# A minibinder against a peptidase A2 domain protein from wild cabbage

The target was a peptidase A2 domain-containing protein from Brassica oleracea var. oleracea.

Target sequence: MPHNDCLLVEIGISNCEVTKVLVDTGNSVDLIFKNTLEKMQISLIDMKPSTRSLTGFNGSSETVLGTICLRVHAQGVTKTIKFSVVGVRAPYNAILGTLWIHAMKAISSTYHQCVMFPGNDSRVTTLR

Starting binder, 66 residues: DPAFAIFKLLSKKQRIKLRFFFLDIFFKTMEKINQNPDKDSKEYKKNYKFAKTLAKMSEKLQKLNQ

Computed backbone of the complex, before any changes:
């Protein structure tokens, strides 16, 4: 199994456990895909319009459909994250980038397949 | 609430289908808003209000199925 290709975790978003969440230190925004939101039984009333475009996985410009703030739960630590919502298909349900990583004071390792960060007791905890 | 009363008459399966129908229109409406981002225009305000209504209808259907 290639250790350095990607880091996928299961993470709590709002009231759902969400699998196949990519942790990507090269991504400056946190993303959630439209199909993920549709499957989550959450309110979209607070979703905001956005004129932002992102350079997509295939080099094309992808339109952000809007932004939504959702709570992200990992190992007892909760952060409210502004997600950019994108309508393209992807093999991931969400992407957590540098904004979430920084908010958690986390480090990640594709070699070790984990994310480490201070837990609620300030001791280091590990999300695999 | 007249919408809430109508939704109660539906089966759980029918509410799920209707929720996805409202969500499809919601995201299409958001795309329309994003393509013409003049927040002061009547069309923007109308579409944003419509998107809010669709989100509320979707939420009502979701809550009835809980």
């Amino acid at each position: 199994m290639p250790h350095n290709d990607c880091l996928l975790v299961e993470i709590g978003i709002s009231n759902c456990e969400v699998t196949k969440v990519l942790v990507d230190t090269g991504n400056s925004v946190d993303l959630i895909f439209k199909n993920t939101l549709e499957k989550m039984q959450i309110s979209l009333i607070d979703m905001k319009p956005s004129t932002r475009s992102l350079t997509g996985f295939n080099g094309s410009s992808e339109t952000v459909l809007g932004t939504i703030c959702l709570r992200v739960h990992a190992q007892g630590v909760t952060k409210t994250i502004k997600f950019s919502v994108v309508g393209v298909r992807a093999p991931y349900n969400a992407i957590l980038g540098t904004l979430w990583i920084h908010a958690m004071k986390a480090i990640s390792s594709t070699y070790h397949q984990c994310v480490m960060f201070p837990g609620n007791d300030s001791r280091v905890t590990t999300l695999r | 609430d007249p919408a809430f009363a109508i939704f109660k008459l539906l089966s759980k399966k029918q509410r799920i289908k209707l929720r996805f129908f409202f969500l499809d229109i919601f995201f299409k409406t958001m795309e329309k808003i994003n393509q013409n981002p003049d927040k002061d225009s009547k069309e923007y305000k109308k579409n944003y209000k419509f998107a809010k209504t669709l989100a509320k209808m979707s939420e009502k259907l979701q809550k009835l199925n809980q």

The target site comprised helical residues Lys34 and Glu38, a loop stretch from Gln41 to Thr51, and nearby Val64 and Leu65. The binder faced it with its second and third helices. All structures and changes in binding described here were predicted, not measured. Each variant was made from, and compared with, the best design so far, called the parent.

## 1. Lys52→Leu + Ala55→Trp

After Lys52→Leu + Ala55→Trp, predicted affinity was far lower, and no reliable binding mode emerged. In the parent, binder Lys52 hydrogen-bonded to the backbone of target Ile45, while Ala55 lay against that residue. Leucine cannot donate a side-chain hydrogen bond, and tryptophan may have been too bulky, but their effects could not be separated.

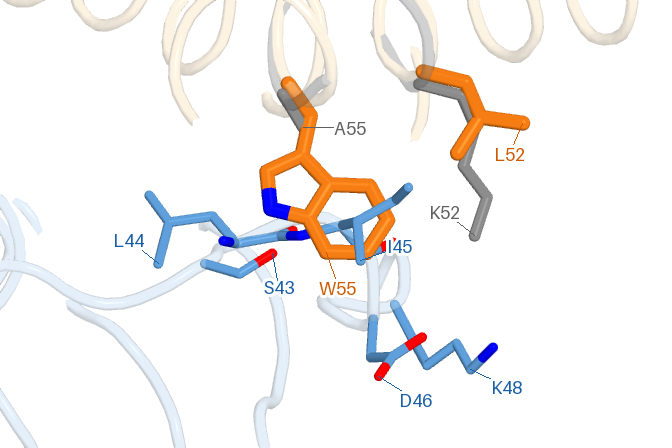
Lys52→Leu + Ala55→Trp superposed near target Leu44, Ile45 and Lys48, with old side chains gray, new ones orange and target residues blue. Here and below, any dashes link polar atoms that lie close in one sampled model; a bond that most other predictions lack is treated as absent in the text.

## 2. Gln62→Val

Computed against the parent, Gln62→Val favored binding. Gln62, in the third helix, had hydrogen-bonded to the backbone of target Gln41 and Ile42. Valine only rested against Gln41, but binder Arg19 gained a hydrogen bond to the Ile42 backbone, perhaps because the smaller side chain made room. This variant became the parent.

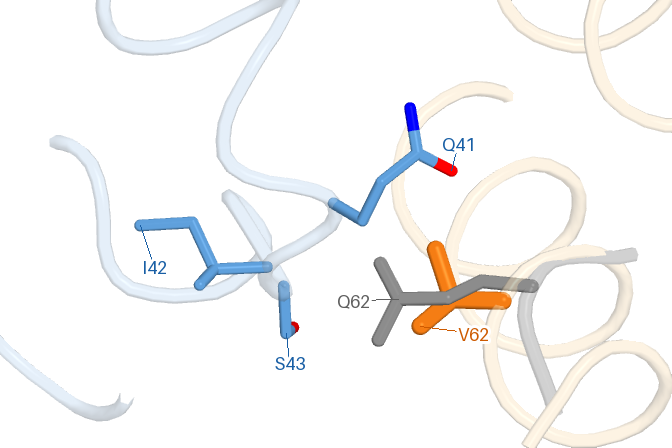
Gln62→Val beside target Gln41, Ile42 and Ser43.

## 3. Glu59→Arg

With Glu59→Arg in the binder, predicted affinity fell. Arginine touched target Ser43 as glutamate had, but binder Arg19 lost its bond to the target Ile42 backbone. The longer, positive side chain may have suited this part of the loop less well.

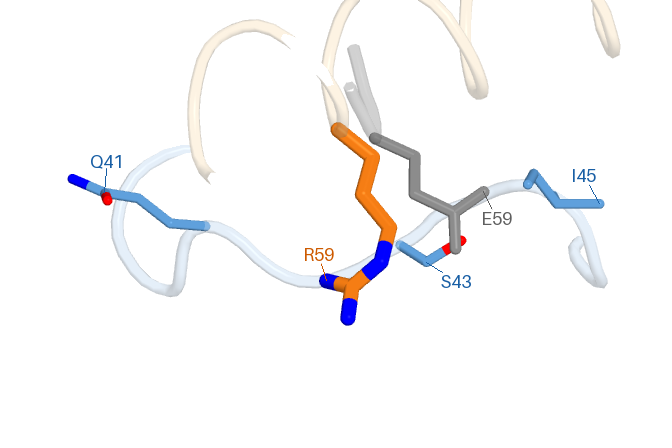
Glu59→Arg beside target Gln41, Ser43 and Ile45.

## 4. Tyr48→Phe

Tyr48→Phe weakened the modelled interaction. Either ring, projecting from the third helix, lay against target Pro49, but the variant lost the hydrogen bond from binder Asn34 to the target Val64 backbone. The contacts did not reveal why the hydroxyl mattered.

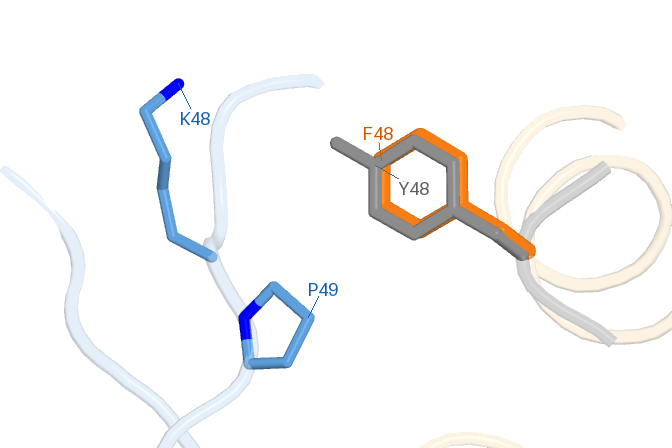
Tyr48→Phe beside target Lys48 and Pro49.

## 5. Met30→Leu

After Met30→Leu, computed affinity was much lower. Met30, in the second helix, had nestled against target Met47 and Pro49. The variant bound in another orientation, with Leu30 at target Val124. Since both side chains are hydrophobic, the original site probably needed methionine's flexible, unbranched shape.

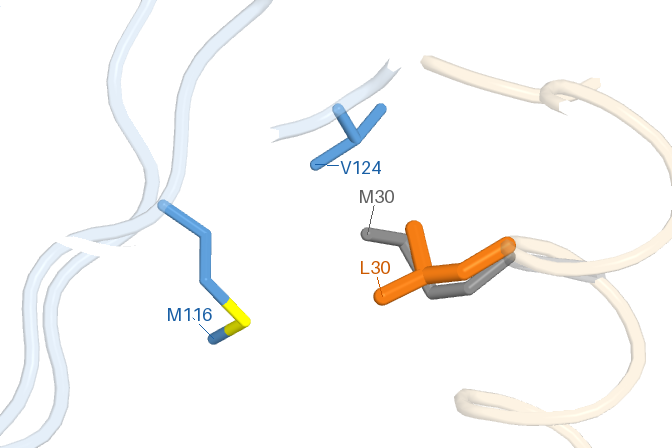
Met30→Leu, in superposed designs, with target Met116 and Val124.

## 6. Lys56→Met + Glu59→Asn

Relative to the parent, Lys56→Met + Glu59→Asn was computed to be strongly unfavorable. The original third-helix residues had touched target Ile45 and Ser43, respectively. The binder relocated, leaving Met56 without a lasting partner and Asn59 hydrogen-bonded to target Ser108 and Thr110. Neither mutation could be singled out as the cause.

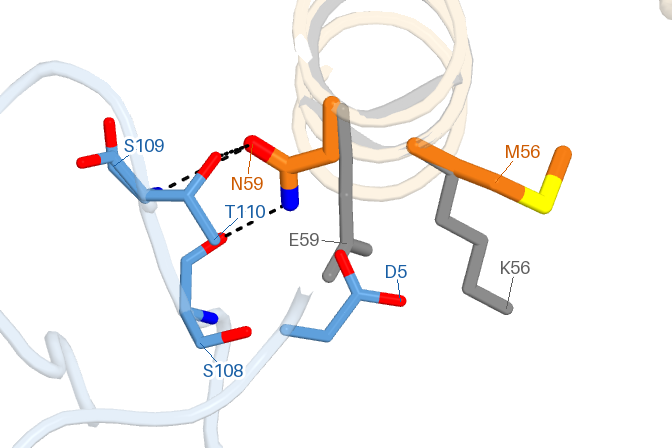
Lys56→Met + Glu59→Asn, in superposed designs, with target Ser108 and Thr110.

## 7. Phe27→Trp + Glu59→Asp

With Phe27→Trp + Glu59→Asp, predicted affinity rose. Like phenylalanine, binder Trp27 lay among target Lys34, Leu44, Met47 and Leu65, but it also reached Val85 and hydrogen-bonded to Glu38. An indole suits such a pocket, offering a broad nonpolar face and an NH donor. Binder Asp59 added a hydrogen bond to target Ser43, and Ala55 gained contact with target Leu44.

These gains apparently outweighed the loss of binder Glu31's contact with target Leu65 and of the bonds from Arg19 and Asn34 to the target Ile42 and Val64 backbones. The mutations shared the credit, and both passed into the new parent.

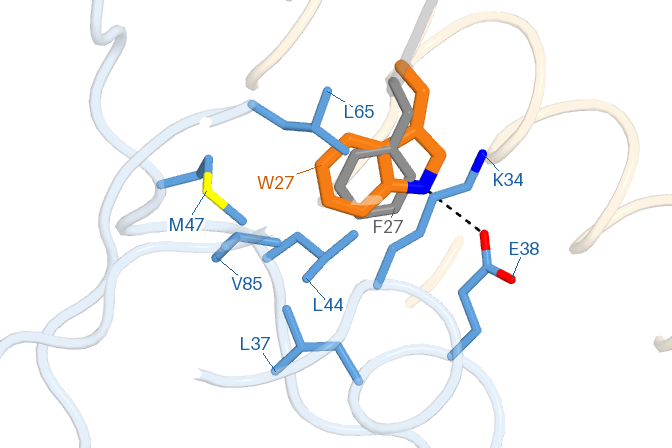
Phe27→Trp among target Lys34, Glu38, Leu44, Met47, Leu65 and Val85.

## 8. Trp27→Phe + Met30→Ile

Trp27→Phe + Met30→Ile greatly weakened the predicted interaction. The binder changed orientation: Phe27 had no persistent contact, and Ile30 met target Val124 instead of Met47 and Pro49. Phenylalanine had occupied the original pocket in earlier parents, so branching at position 30 was the likelier cause, echoing variant 5.

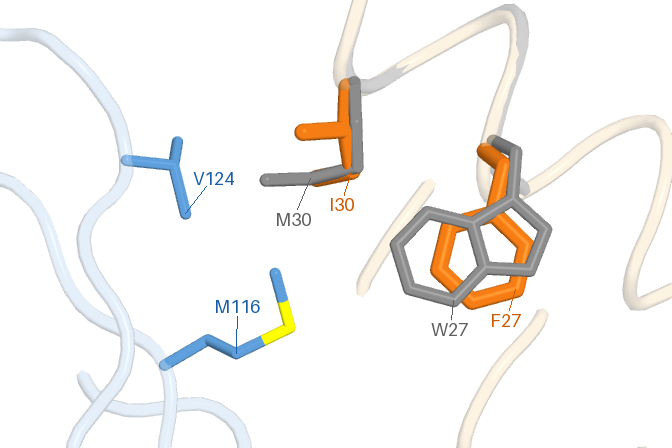
Trp27→Phe + Met30→Ile, in superposed designs, with target Met116 and Val124.

## 9. Phe20→Tyr + Tyr44→Lys

After Phe20→Tyr + Tyr44→Lys, predicted affinity was about the same. Binder Tyr20 kept the ring contact with target Glu38, while Lys44 gave up only a glancing touch on target Pro49. Binder Asn34 gained contact with Pro49 and Tyr48 bonded to the target Met47 backbone, but Pro37 left target Thr51. These shifts apparently balanced, and the parent was retained.

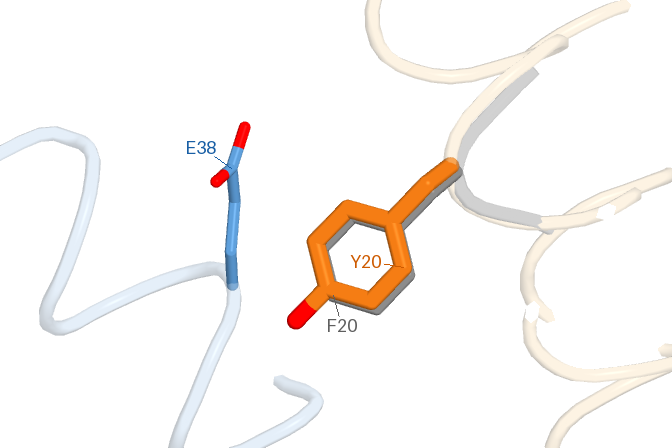
Phe20→Tyr beside target Glu38.

## 10. Phe26→Tyr

Compared with the parent, Phe26→Tyr was essentially neutral for computed binding. Both rings, on the second helix, covered target Leu44 and Met47. The hydroxyl seemed to be accommodated without finding a partner, and the mutation was not carried forward.

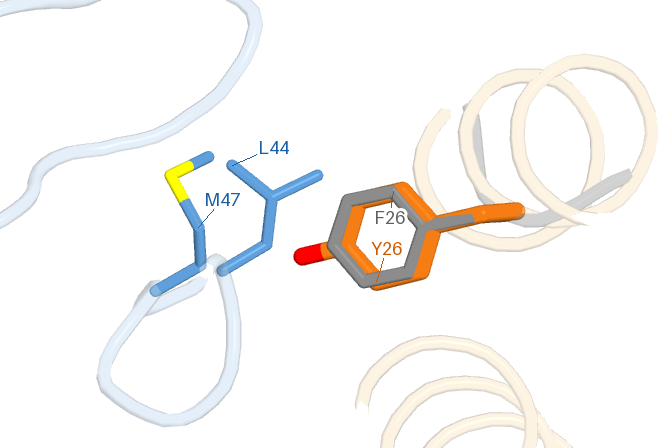
Phe26→Tyr against target Leu44 and Met47.

## 11. Phe26→Met

When the binder carried Phe26→Met, predicted affinity dropped sharply, and the complex could not be modelled with confidence. Given the tolerance of tyrosine, target Leu44 and Met47 appeared to need a broad, rigid ring, for which a flexible hydrophobic chain was a poor substitute.

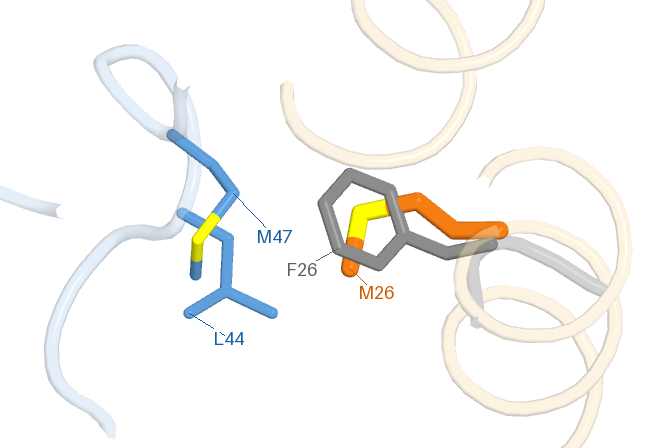
Phe26→Met superposed near target Leu44 and Met47.

## 12. Phe20→His + Ala55→Pro

Phe20→His + Ala55→Pro severely weakened the modelled interaction. The binder shifted, with His20 leaving target Glu38 to graze Tyr111, and Pro55 exchanging target Leu44 and Ile45 for Ile107. Binder Met30 and Asn34 also lost their hold on target Met47 and Ser50. Proline may have distorted the third helix, although histidine could have contributed.

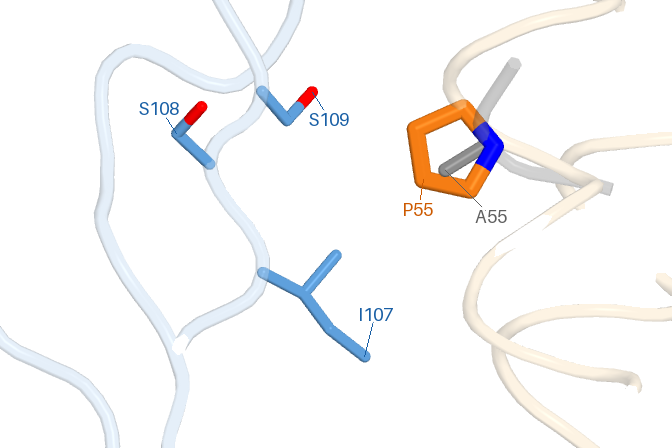
Ala55→Pro, in superposed designs, with target Ile107 and Ser108.

## 13. Leu23→Lys + Asp59→Ser

After Leu23→Lys + Asp59→Ser, expected affinity was far lower. Binder Leu23 had lain against target Glu38, but lysine formed no salt bridge there. The binder settled differently, with Lys23 on target Tyr111 and Ser59 detached from target Ser43. Lost nonpolar packing or the missing carboxylate could have been responsible.

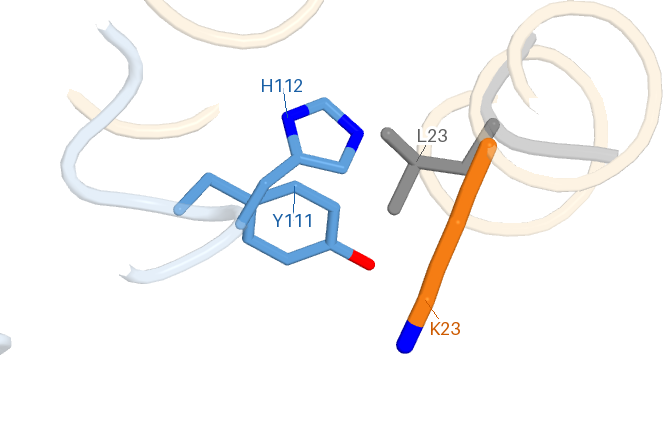
Leu23→Lys, in superposed designs, with target Tyr111 and His112.

## 14. Asn34→Asp + Asp59→Glu

Set against the parent, Asn34→Asp + Asp59→Glu was computed to be very unfavorable. Binder Asp34 kept a hydrogen bond to the target Ser50 backbone but lost that to Leu65, and Pro37 left target Thr51. Glu59 still bonded to target Ser43. Asparagine can donate to a backbone carbonyl whereas aspartate normally cannot, which suggested, without proving, that position 34 was at fault.

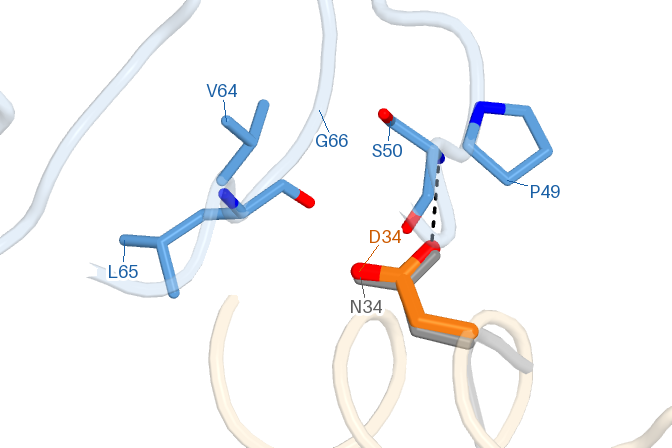
Asn34→Asp near target Pro49, Ser50 and Leu65.

## 15. Phe20→Asn + Trp27→Ile

With Phe20→Asn + Trp27→Ile, predicted affinity fell steeply, and no dependable complex was obtained. The pair removed the binder's rings beside target Glu38. Isoleucine could not hydrogen-bond as the indole had and probably underfilled its pocket, but its effect was not isolated.

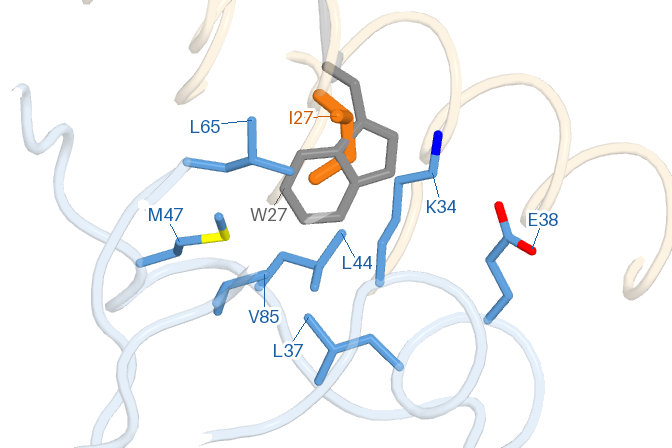
Trp27→Ile with target Lys34, Glu38, Leu44, Met47 and Leu65.

## 16. Asp59→Ser

Asp59→Ser alone greatly weakened the predicted interaction. Binder Ser59 only brushed target Ser43 and made no hydrogen bond to it, presumably because it lacked the reach and charge of a carboxylate. This mutation could therefore have sufficed for the decline in variant 13, leaving the effect of Lys23 unresolved.

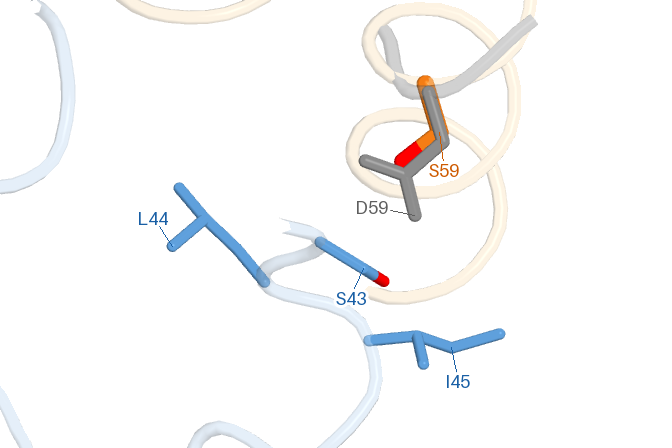
Asp59→Ser beside target Ser43, Leu44 and Ile45.

## 17. Phe20→Trp + Met30→Glu

After Phe20→Trp + Met30→Glu, computed affinity was far lower, with no trustworthy placement of the binder. Glutamate would have pressed a charge against nonpolar target Met47 and Pro49, a plausible penalty. The larger ring near target Glu38 could not be judged separately.

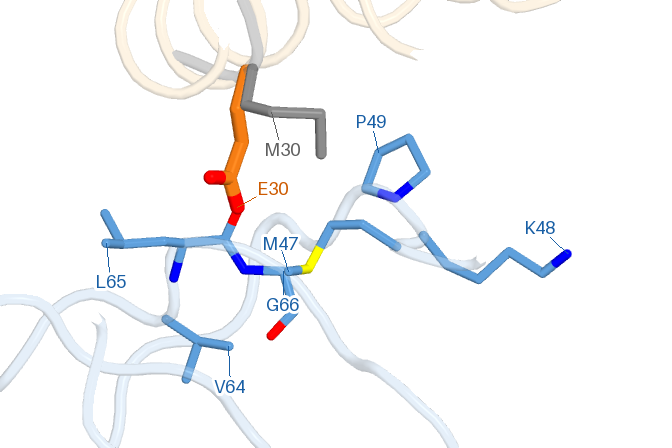
Met30→Glu superposed near target Met47, Lys48 and Pro49.

## The resulting design

The best design was variant 7, carrying Phe27→Trp + Glu59→Asp + Gln62→Val. Its interface was confidently modelled, and it was predicted to bind far better than the starting binder.

Final sequence: DPAFAIFKLLSKKQRIKLRFFFLDIFWKTMEKINQNPDKDSKEYKKNYKFAKTLAKMSDKLVKLNQ

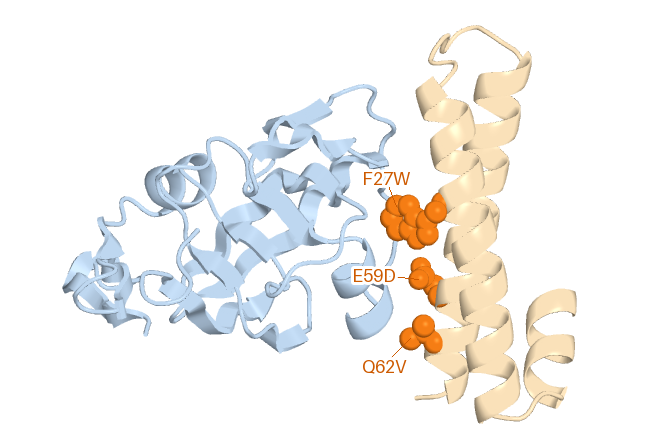
The final complex, with the target pale blue, the binder pale orange and side chains that differ from the start shown as orange spheres.

## What the target asks of a binder

The predictions favored a hydrophobic core on the binder's second helix, set against target Leu44, Met47 and Pro49. It comprised phenylalanine or tyrosine at position 26, unbranched methionine at 30, and tryptophan at 27, which also hydrogen-bonded to target Glu38.

Around this core, they favored a carboxylate at binder position 59 for target Ser43, with aspartate in the best design, along with valine at 62 and tyrosine at 48. Evidence from paired mutations more tentatively supported Asn34 and Lys52 as partners for the target backbone, a small residue at 55, and phenylalanine or tyrosine at 20.

The single mutations to avoid, by these predictions, were methionine at 26, leucine at 30, phenylalanine at 48, and serine or arginine at 59. Charge at 30 or 34, and proline or bulk at 55, were suspect but never tested alone.